# Substitutions in a minibinder against ribosomal protein L6

The binder covers a mostly helical surface of 50S ribosomal protein L6 from a Patescibacteria bacterium. This surface combines a hydrophobic patch near the target's N-terminus, a central stretch of small and aliphatic side chains, and a neighbouring helix bearing glutamates and alanines. Arginines and lysines are scattered around these features. The binder has 72 residues in three helices and meets the target chiefly through the second and third.

Target sequence: MSKIGRLAIQLPDKTTLNLEGNLVTVKGEKGELAWPLPAGITLEKADQTVTLINAEPANPTTRSLHGLARARIANMVQGVTRGFERILEITGVGFKAEVHAAEIWLFVGLSHTVKLPIIPGTEIKVTKNEVTVTGIDKEKVGEMAAQIRAIKKPEPYKGKGIKYRGEVIRRKQGKAVKSSAS

Starting binder sequence: SEEFRRRLEEILRRFREVLPEDDYREIERELRAELRRAKETAENEVEYEWKVEFALELMEDFLAEVEAEERQ

All structures and binding outcomes here are computed predictions rather than measurements. Each variant is made from the working design, meaning the best design up to that point, and is compared with it.

## The third helix at positions 50 and 58

The W50Y substitution is predicted to enhance affinity for the target. Binder Trp50, in the third helix, packs against target Glu139 and Glu143. Tyrosine keeps these contacts and extends them to Gly142 and Ala146 on the same target helix. Glycine and alanine leave a helix surface relatively exposed, and a single aromatic ring may settle against it more closely than the bulkier indole. Tyr50 becomes part of the working design.

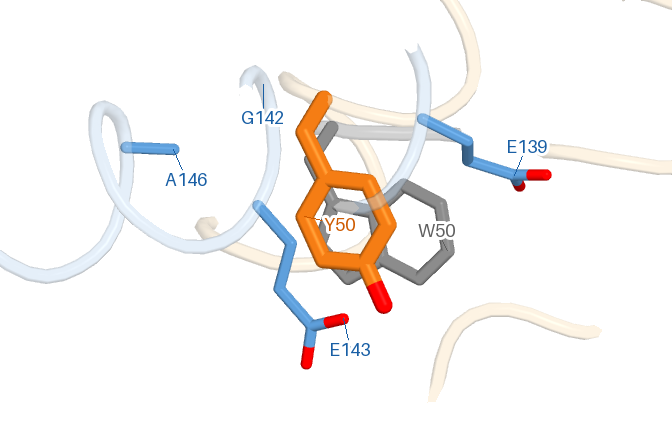
W50Y beside target Glu139, Gly142, Glu143 and Ala146, with the old side chain gray, the new one orange and the target's residues blue. Only one of the repeated predictions is pictured each time, with dashes for its possible hydrogen bonds; a bond that most other predictions lack is treated as absent in the text.

L58N gives a much worse predicted binder. Binder Leu58 lies two turns further along the third helix, where it packs against target Ala71, Arg72 and Asn75. With asparagine, no reliable bound arrangement emerges, so its contacts cannot be described. Trading leucine for a polar amide removes nonpolar surface from the middle of the interface, which this version of the binder may be unable to spare. Leu58 stays.

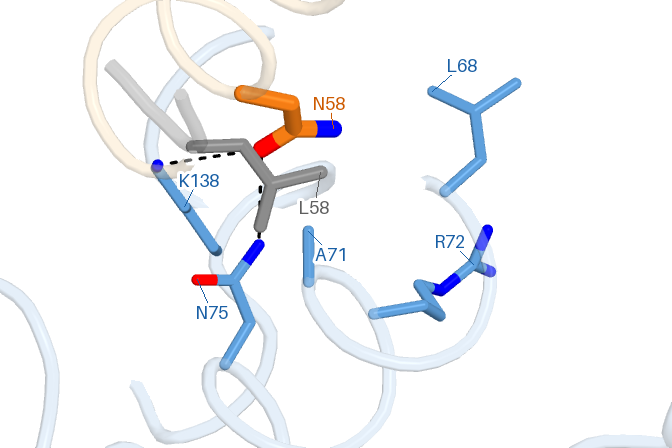
L58N with target Leu68, Ala71, Arg72, Asn75 and Lys138.

The Y50R variant is expected to bind far less tightly than the working design. Arginine at binder position 50 still lies against target Gly142, Glu143 and Ala146, but it loses Glu139 and forms no salt bridge with either glutamate. Nearby, binder Val46 loses its packing on target Ala146 and Gln147, and binder Glu53 loses a salt bridge with target Arg86. Despite its acidic residues, this patch appears to suit a flat ring better than a flexible cation. Tyrosine is kept.

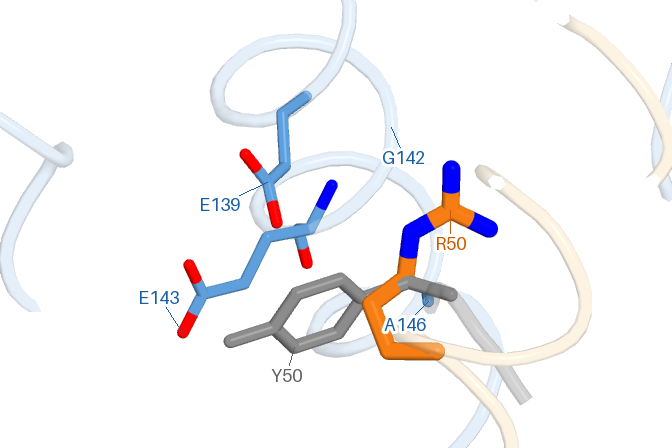
Y50R with target Glu139, Gly142, Glu143 and Ala146.

With L58Y, the binder is predicted to hold the target much less firmly. Binder Leu58 fits against target Ala71, Arg72 and Asn75, whereas the tyrosine variant cannot be placed on the target with confidence. A large, rigid ring may be hard to accommodate where the two helices approach each other, although there is no dependable structure to confirm this. The working design is unchanged.

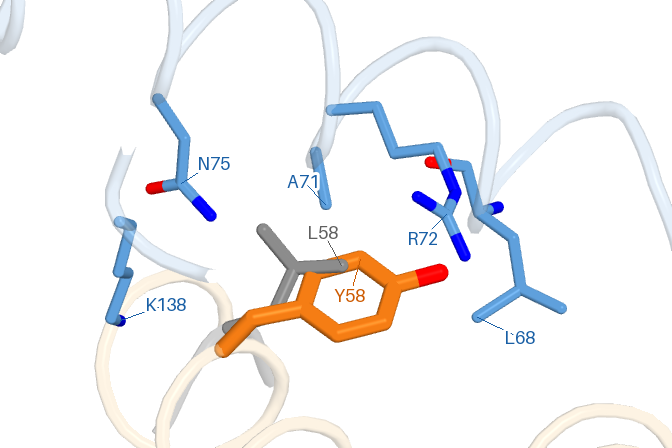
L58Y with target Leu68, Ala71, Arg72, Asn75 and Lys138.

## Around target Ile4 and Leu68

The paired substitutions I27V+V66A reduce predicted affinity. In the binder's second helix, Val27 packs on target Ile4 as Ile27 does. In the third, Val66 only grazes target Leu7, and Ala66 makes similarly faint contact with Ile4 and Leu7. Further away, binder Tyr50 loses contact with target Glu139 and Gly142. Both substitutions trim hydrophobic side chains and could loosen the fit, but this variant cannot apportion the loss between them. Neither is carried forward.

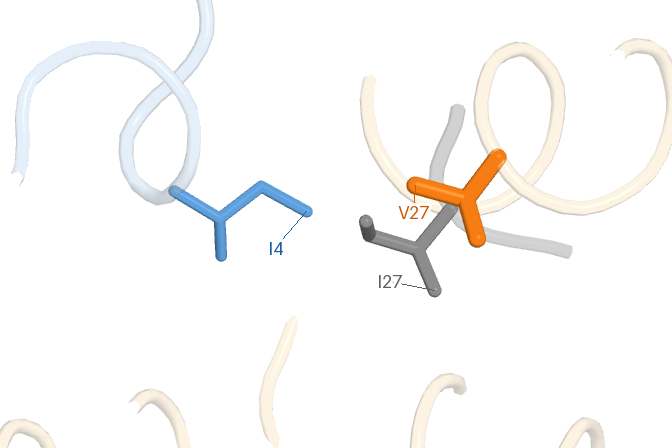
The I27V substitution of the I27V+V66A variant, with target Ile4.

E30I yields a worse binder in the prediction. Binder Glu30, in the second helix, packs on target Ser64, Leu65 and Leu68 and hydrogen-bonds to the backbone of Gly67 and Leu68. Isoleucine packs on Ser64, Gly67 and Leu68 without those bonds. Other contacts also disappear: binder Tyr50 with target Glu139, binder Phe62 with target Gly67, and the salt bridge from binder Glu70 to target Lys3. These scattered losses suggest that a bulky, branched side chain here shifts how the binder sits. Glu30 remains in the working design.

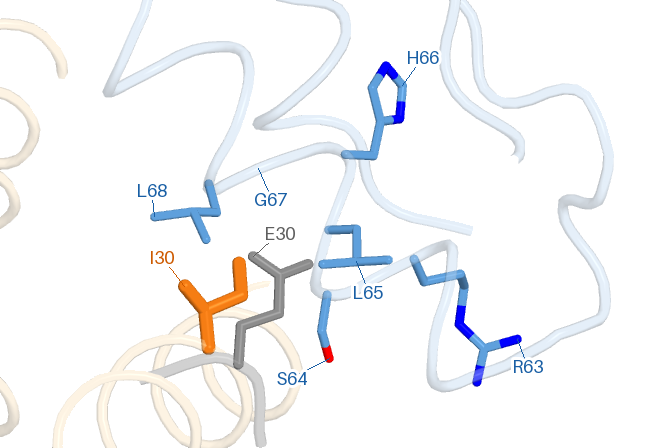
E30I with the target segment from Arg63 to Leu68.

The L19I variant is predicted to bind about as tightly as the working design. Binder residue 19 sits in the loop between the first two helices and packs on target Ile4 as either leucine or isoleucine. The two have the same size and similar hydrophobicity, and the loop seems to tolerate the difference in branching. Leucine is retained.

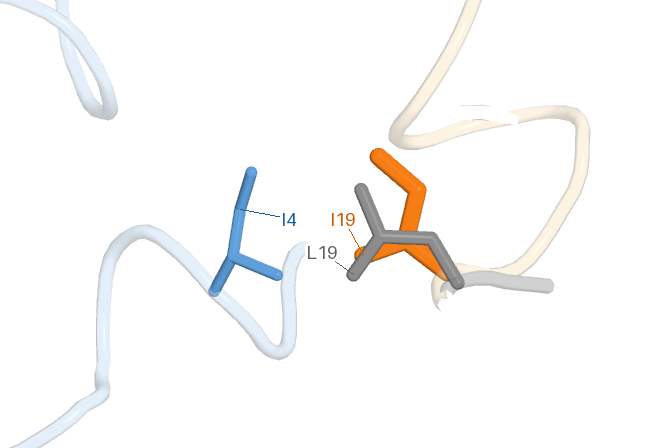
L19I with target Ile4.

## Target Ala146 and Arg63

With V46I, the modelled binder holds the target just as firmly. Binder Val46, early in the third helix, packs on target Ala146 and Gln147. The longer isoleucine keeps both and also reaches Ala150. This extra contact lies at the edge of the interface and apparently contributes little, so Val46 stays.

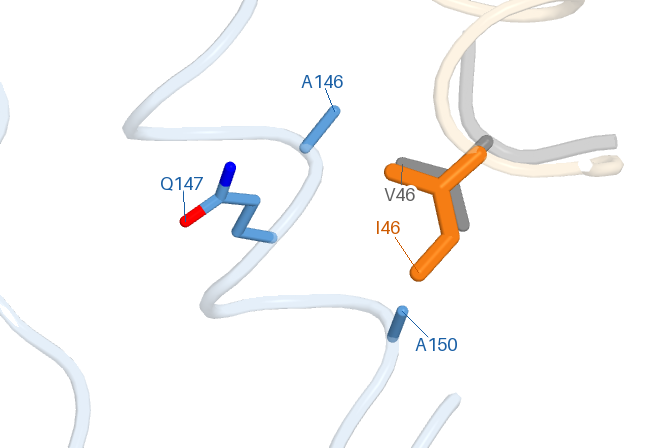
V46I with target Ala146, Gln147 and Ala150.

The E26D substitution is predicted to raise affinity for the target. Binder Glu26, in the second helix, forms a salt bridge with target Arg63. Aspartate preserves the bridge and also packs against the arginine. A shorter acidic side chain may make a more compact pair and give up less flexibility on binding. The gain comes even though binder Arg29 now lies near the like charge of target Arg63. Asp26 is carried forward alongside Tyr50.

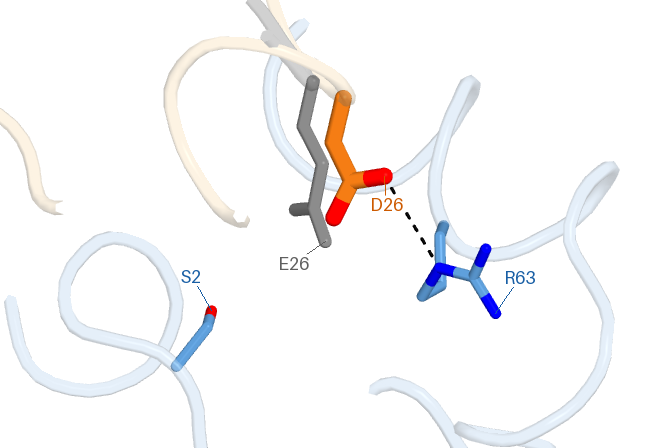
E26D with target Ser2 and Arg63.

## Along the third helix

V66A on its own makes a worse predicted binder. Binder Val66 brushes target Leu7, while alanine packs on target Ile4 instead. These contacts do not readily explain the decline. The result does show that shortening this side chain can be unfavourable without I27V, although it leaves the effect of I27V unknown. Val66 is kept.

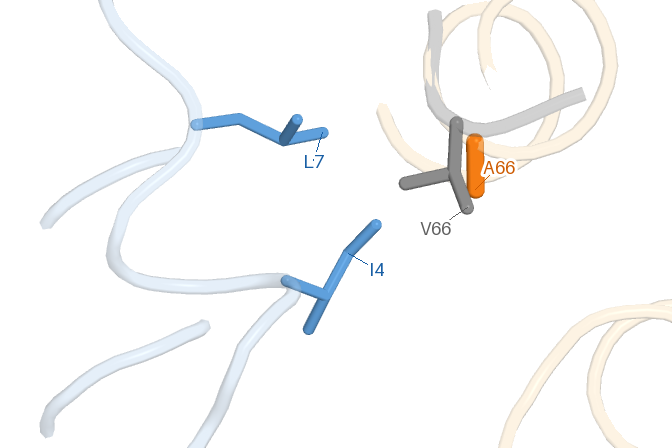
V66A with target Ile4 and Leu7.

The Y50I variant is computed to bind far less tightly than the working design. In the current complex, binder Tyr50 packs on target Glu139, Gly142, Glu143 and Ala146 and also hydrogen-bonds to Glu143. Isoleucine keeps only the packing on Glu143 and Ala146, and binder Val46 loses contact with target Gln147. Hydrophobicity alone is evidently insufficient. Together with the tryptophan and arginine results, this suggests that the site favours an aromatic ring of tyrosine's reach, perhaps helped by its hydroxyl. Tyr50 remains.

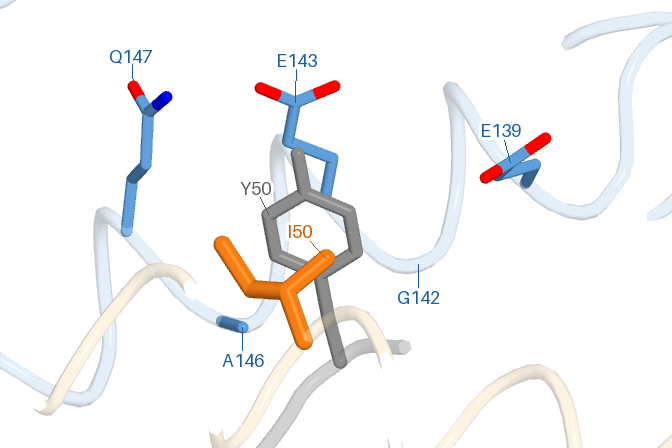
Y50I with target Glu139, Gly142, Glu143, Ala146 and Gln147.

With L58K, the binder is expected to hold the target much less firmly. The lysine variant has no trustworthy bound structure to compare with the packing of binder Leu58 on target Ala71, Arg72 and Asn75. Lysine would bring a long, positively charged side chain close to target Arg72, so repulsion and the cost of burying a charge are plausible causes. The substitution is not adopted.

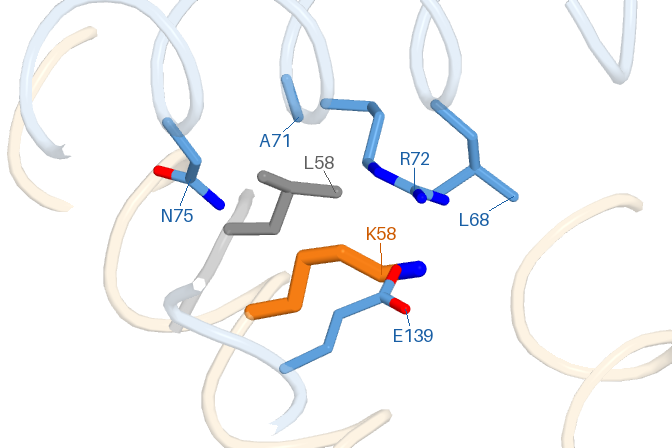
L58K with target Leu68, Ala71, Arg72, Asn75 and Glu139.

The M59Q substitution is neutral with respect to predicted affinity. Binder Met59 packs on target Leu68, whereas glutamine makes only glancing contact with Leu68 and Ala71. Elsewhere, binder Leu19 gains contact with target Lys3, binder Asp23 loses target Ile4, and binder Phe62 loses target Gly67. The methionine contact seems to matter little, since a polar side chain of similar length serves about equally well. Met59 stays in the working design.

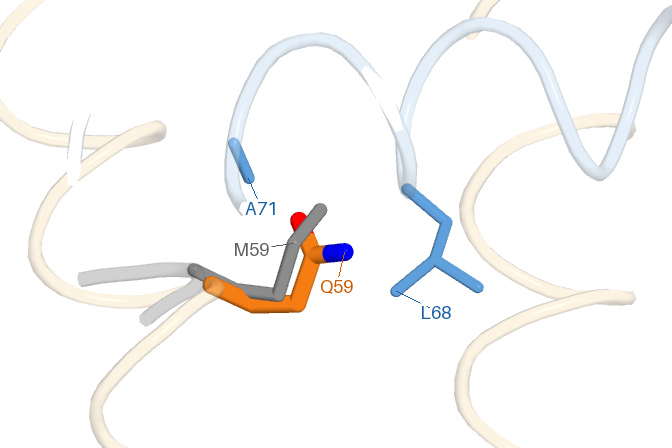
M59Q with target Leu68 and Ala71.

E57H produces a worse predicted binder. Binder Glu57 forms salt bridges with target Arg86 and Lys138 and packs against the lysine. Histidine keeps the packing but neither bridge, and binder Asp23 also loses its packing on target Ile4. The likeliest explanation is that the two basic target residues favour a negative charge between them, which histidine cannot supply. Glu57 is retained.

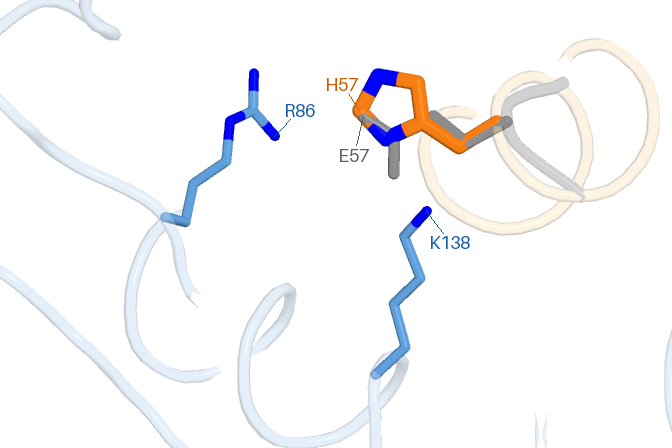
E57H with target Arg86 and Lys138.

## The second helix and the target's N-terminus

The I27K variant is predicted to bind far less tightly than the working design. Lysine at binder position 27 still packs on target Ile4, as isoleucine does, while binder Phe62 loses contact with target Gly67. That small change hardly accounts for so large a decline. One possibility is that a charged group is costly beside the hydrophobic Ile4, on a surface that already carries positive charge. Ile27 stays.

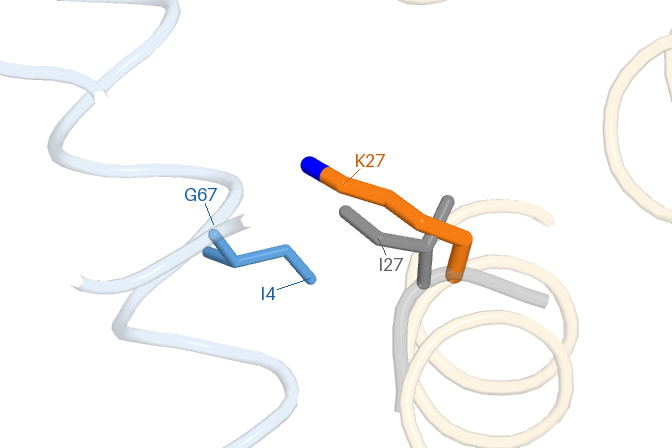
I27K with target Ile4 and Gly67.

With D23E+E30G, the binder is predicted to hold the target more firmly. Binder Asp23, early in the second helix, packs on target Ser2 and Ile4 and hydrogen-bonds to the backbone of Lys3. The longer Glu23 packs on Ser2 and Lys3 and bonds to the backbone of both Lys3 and Ile4. Binder Gly30 gives up the glutamate's packing on target Ser64, Leu65 and Leu68 and its bond to the Leu68 backbone, leaving only faint contact with Ser64 and Leu68.

Meanwhile, binder Leu19 and Val66 gain packing on target Lys3, and binder Arg29 gains a hydrogen bond to the backbone of target Pro60. Removing the side chain at position 30 may let the helix settle differently, while Glu23 may secure the target's N-terminus. Their separate contributions are unresolved, and both enter the working design.

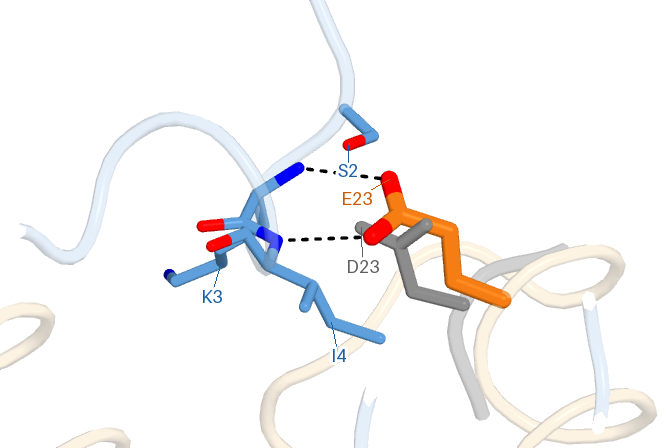
The D23E substitution of the D23E+E30G variant, with target Ser2, Lys3 and Ile4.

The E23T substitution leaves predicted affinity about the same. Threonine at binder position 23 packs on target Ile4 but lacks the glutamate's backbone hydrogen bonds and its packing on Ser2 and Lys3. Binder Val66 also loses contact with target Lys3. The Glu23 bonds therefore seem dispensable when Gly30 is present. This hints that Gly30 matters to the preceding gain, although E30G is not tested alone. Glu23 is kept.

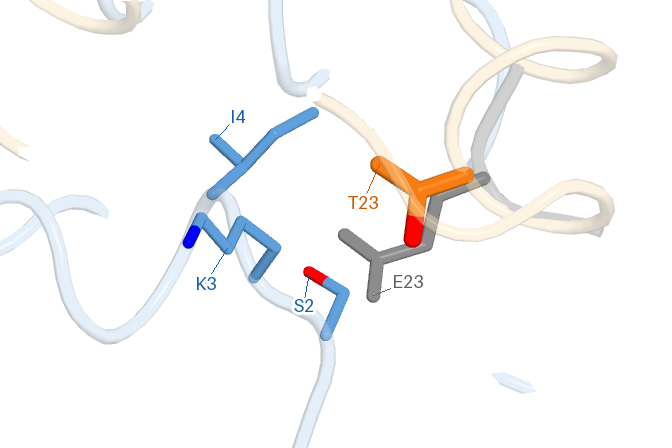
E23T with target Ser2, Lys3 and Ile4.

## Position 58 and target Asn75

L58N, made in the present working design, brings essentially no change in predicted binding. Binder Asn58 gives up leucine's packing on target Ala71 and Arg72, keeps that on Asn75, and hydrogen-bonds to Asn75 and Lys138. Binder Glu34 gains contact with target Leu68, while binder Phe62 loses target Gly67. The new hydrogen bonds may offset the lost packing.

The same substitution is strongly unfavourable in the earlier design, which lacks E26D, D23E and E30G. Better support from the second helix may now allow a polar residue here, so the outcome of a substitution can depend on the rest of the binder. Leu58 is retained.

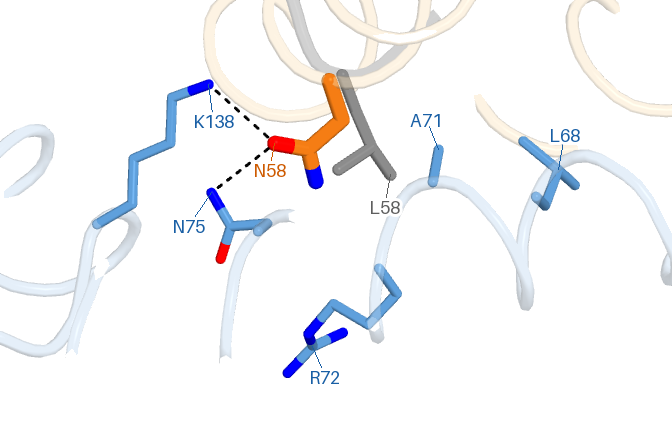
L58N with target Leu68, Ala71, Arg72, Asn75 and Lys138.

## The final design

The best design overall carries D23E+E26D+E30G+W50Y. It is predicted to bind far better than the starting design, and its interface is modelled with confidence.

Final binder sequence: SEEFRRRLEEILRRFREVLPEDEYRDIERGLRAELRRAKETAENEVEYEYKVEFALELMEDFLAEVEAEERQ

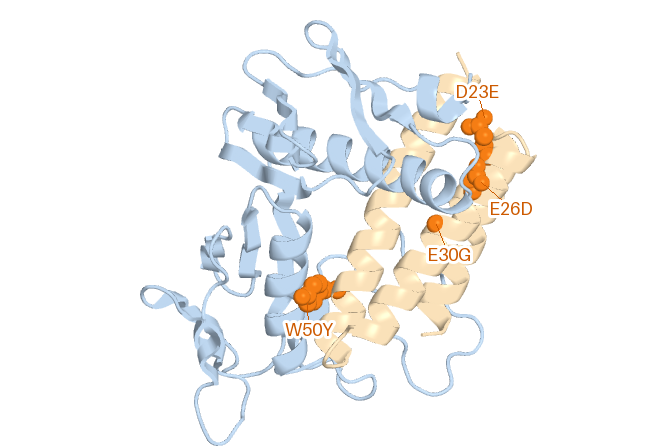
The whole final complex, with the target pale blue, the binder pale orange and the side chains that differ from the start as orange spheres.

## What the target favours

The predictions favour a binder whose third helix carries much of the interface. Position 50 does best with tyrosine, lying along target Glu139, Glu143 and Ala146. Tryptophan is poorer, and arginine and isoleucine are much poorer. At binder position 58, leucine is the dependable choice against target Ala71, Arg72 and Asn75. Tyrosine and lysine are best avoided, and asparagine is tolerated only in the improved design. Binder Phe54 and Phe62 also pack extensively, but their importance is untested.

Around the target's Ile4 and Leu7, the models favour hydrophobic side chains, with isoleucine over lysine at binder position 27 and valine over alanine at 66. The target's basic residues are best met by acids: binder Glu57 for Arg86 and Lys138, and the short Asp26 for Arg63. At binder position 30, isoleucine is unfavourable, while glycine does well together with Glu23 or Thr23. Binder positions 19, 46 and 59 accept the alternatives tried, with no predicted gain in affinity.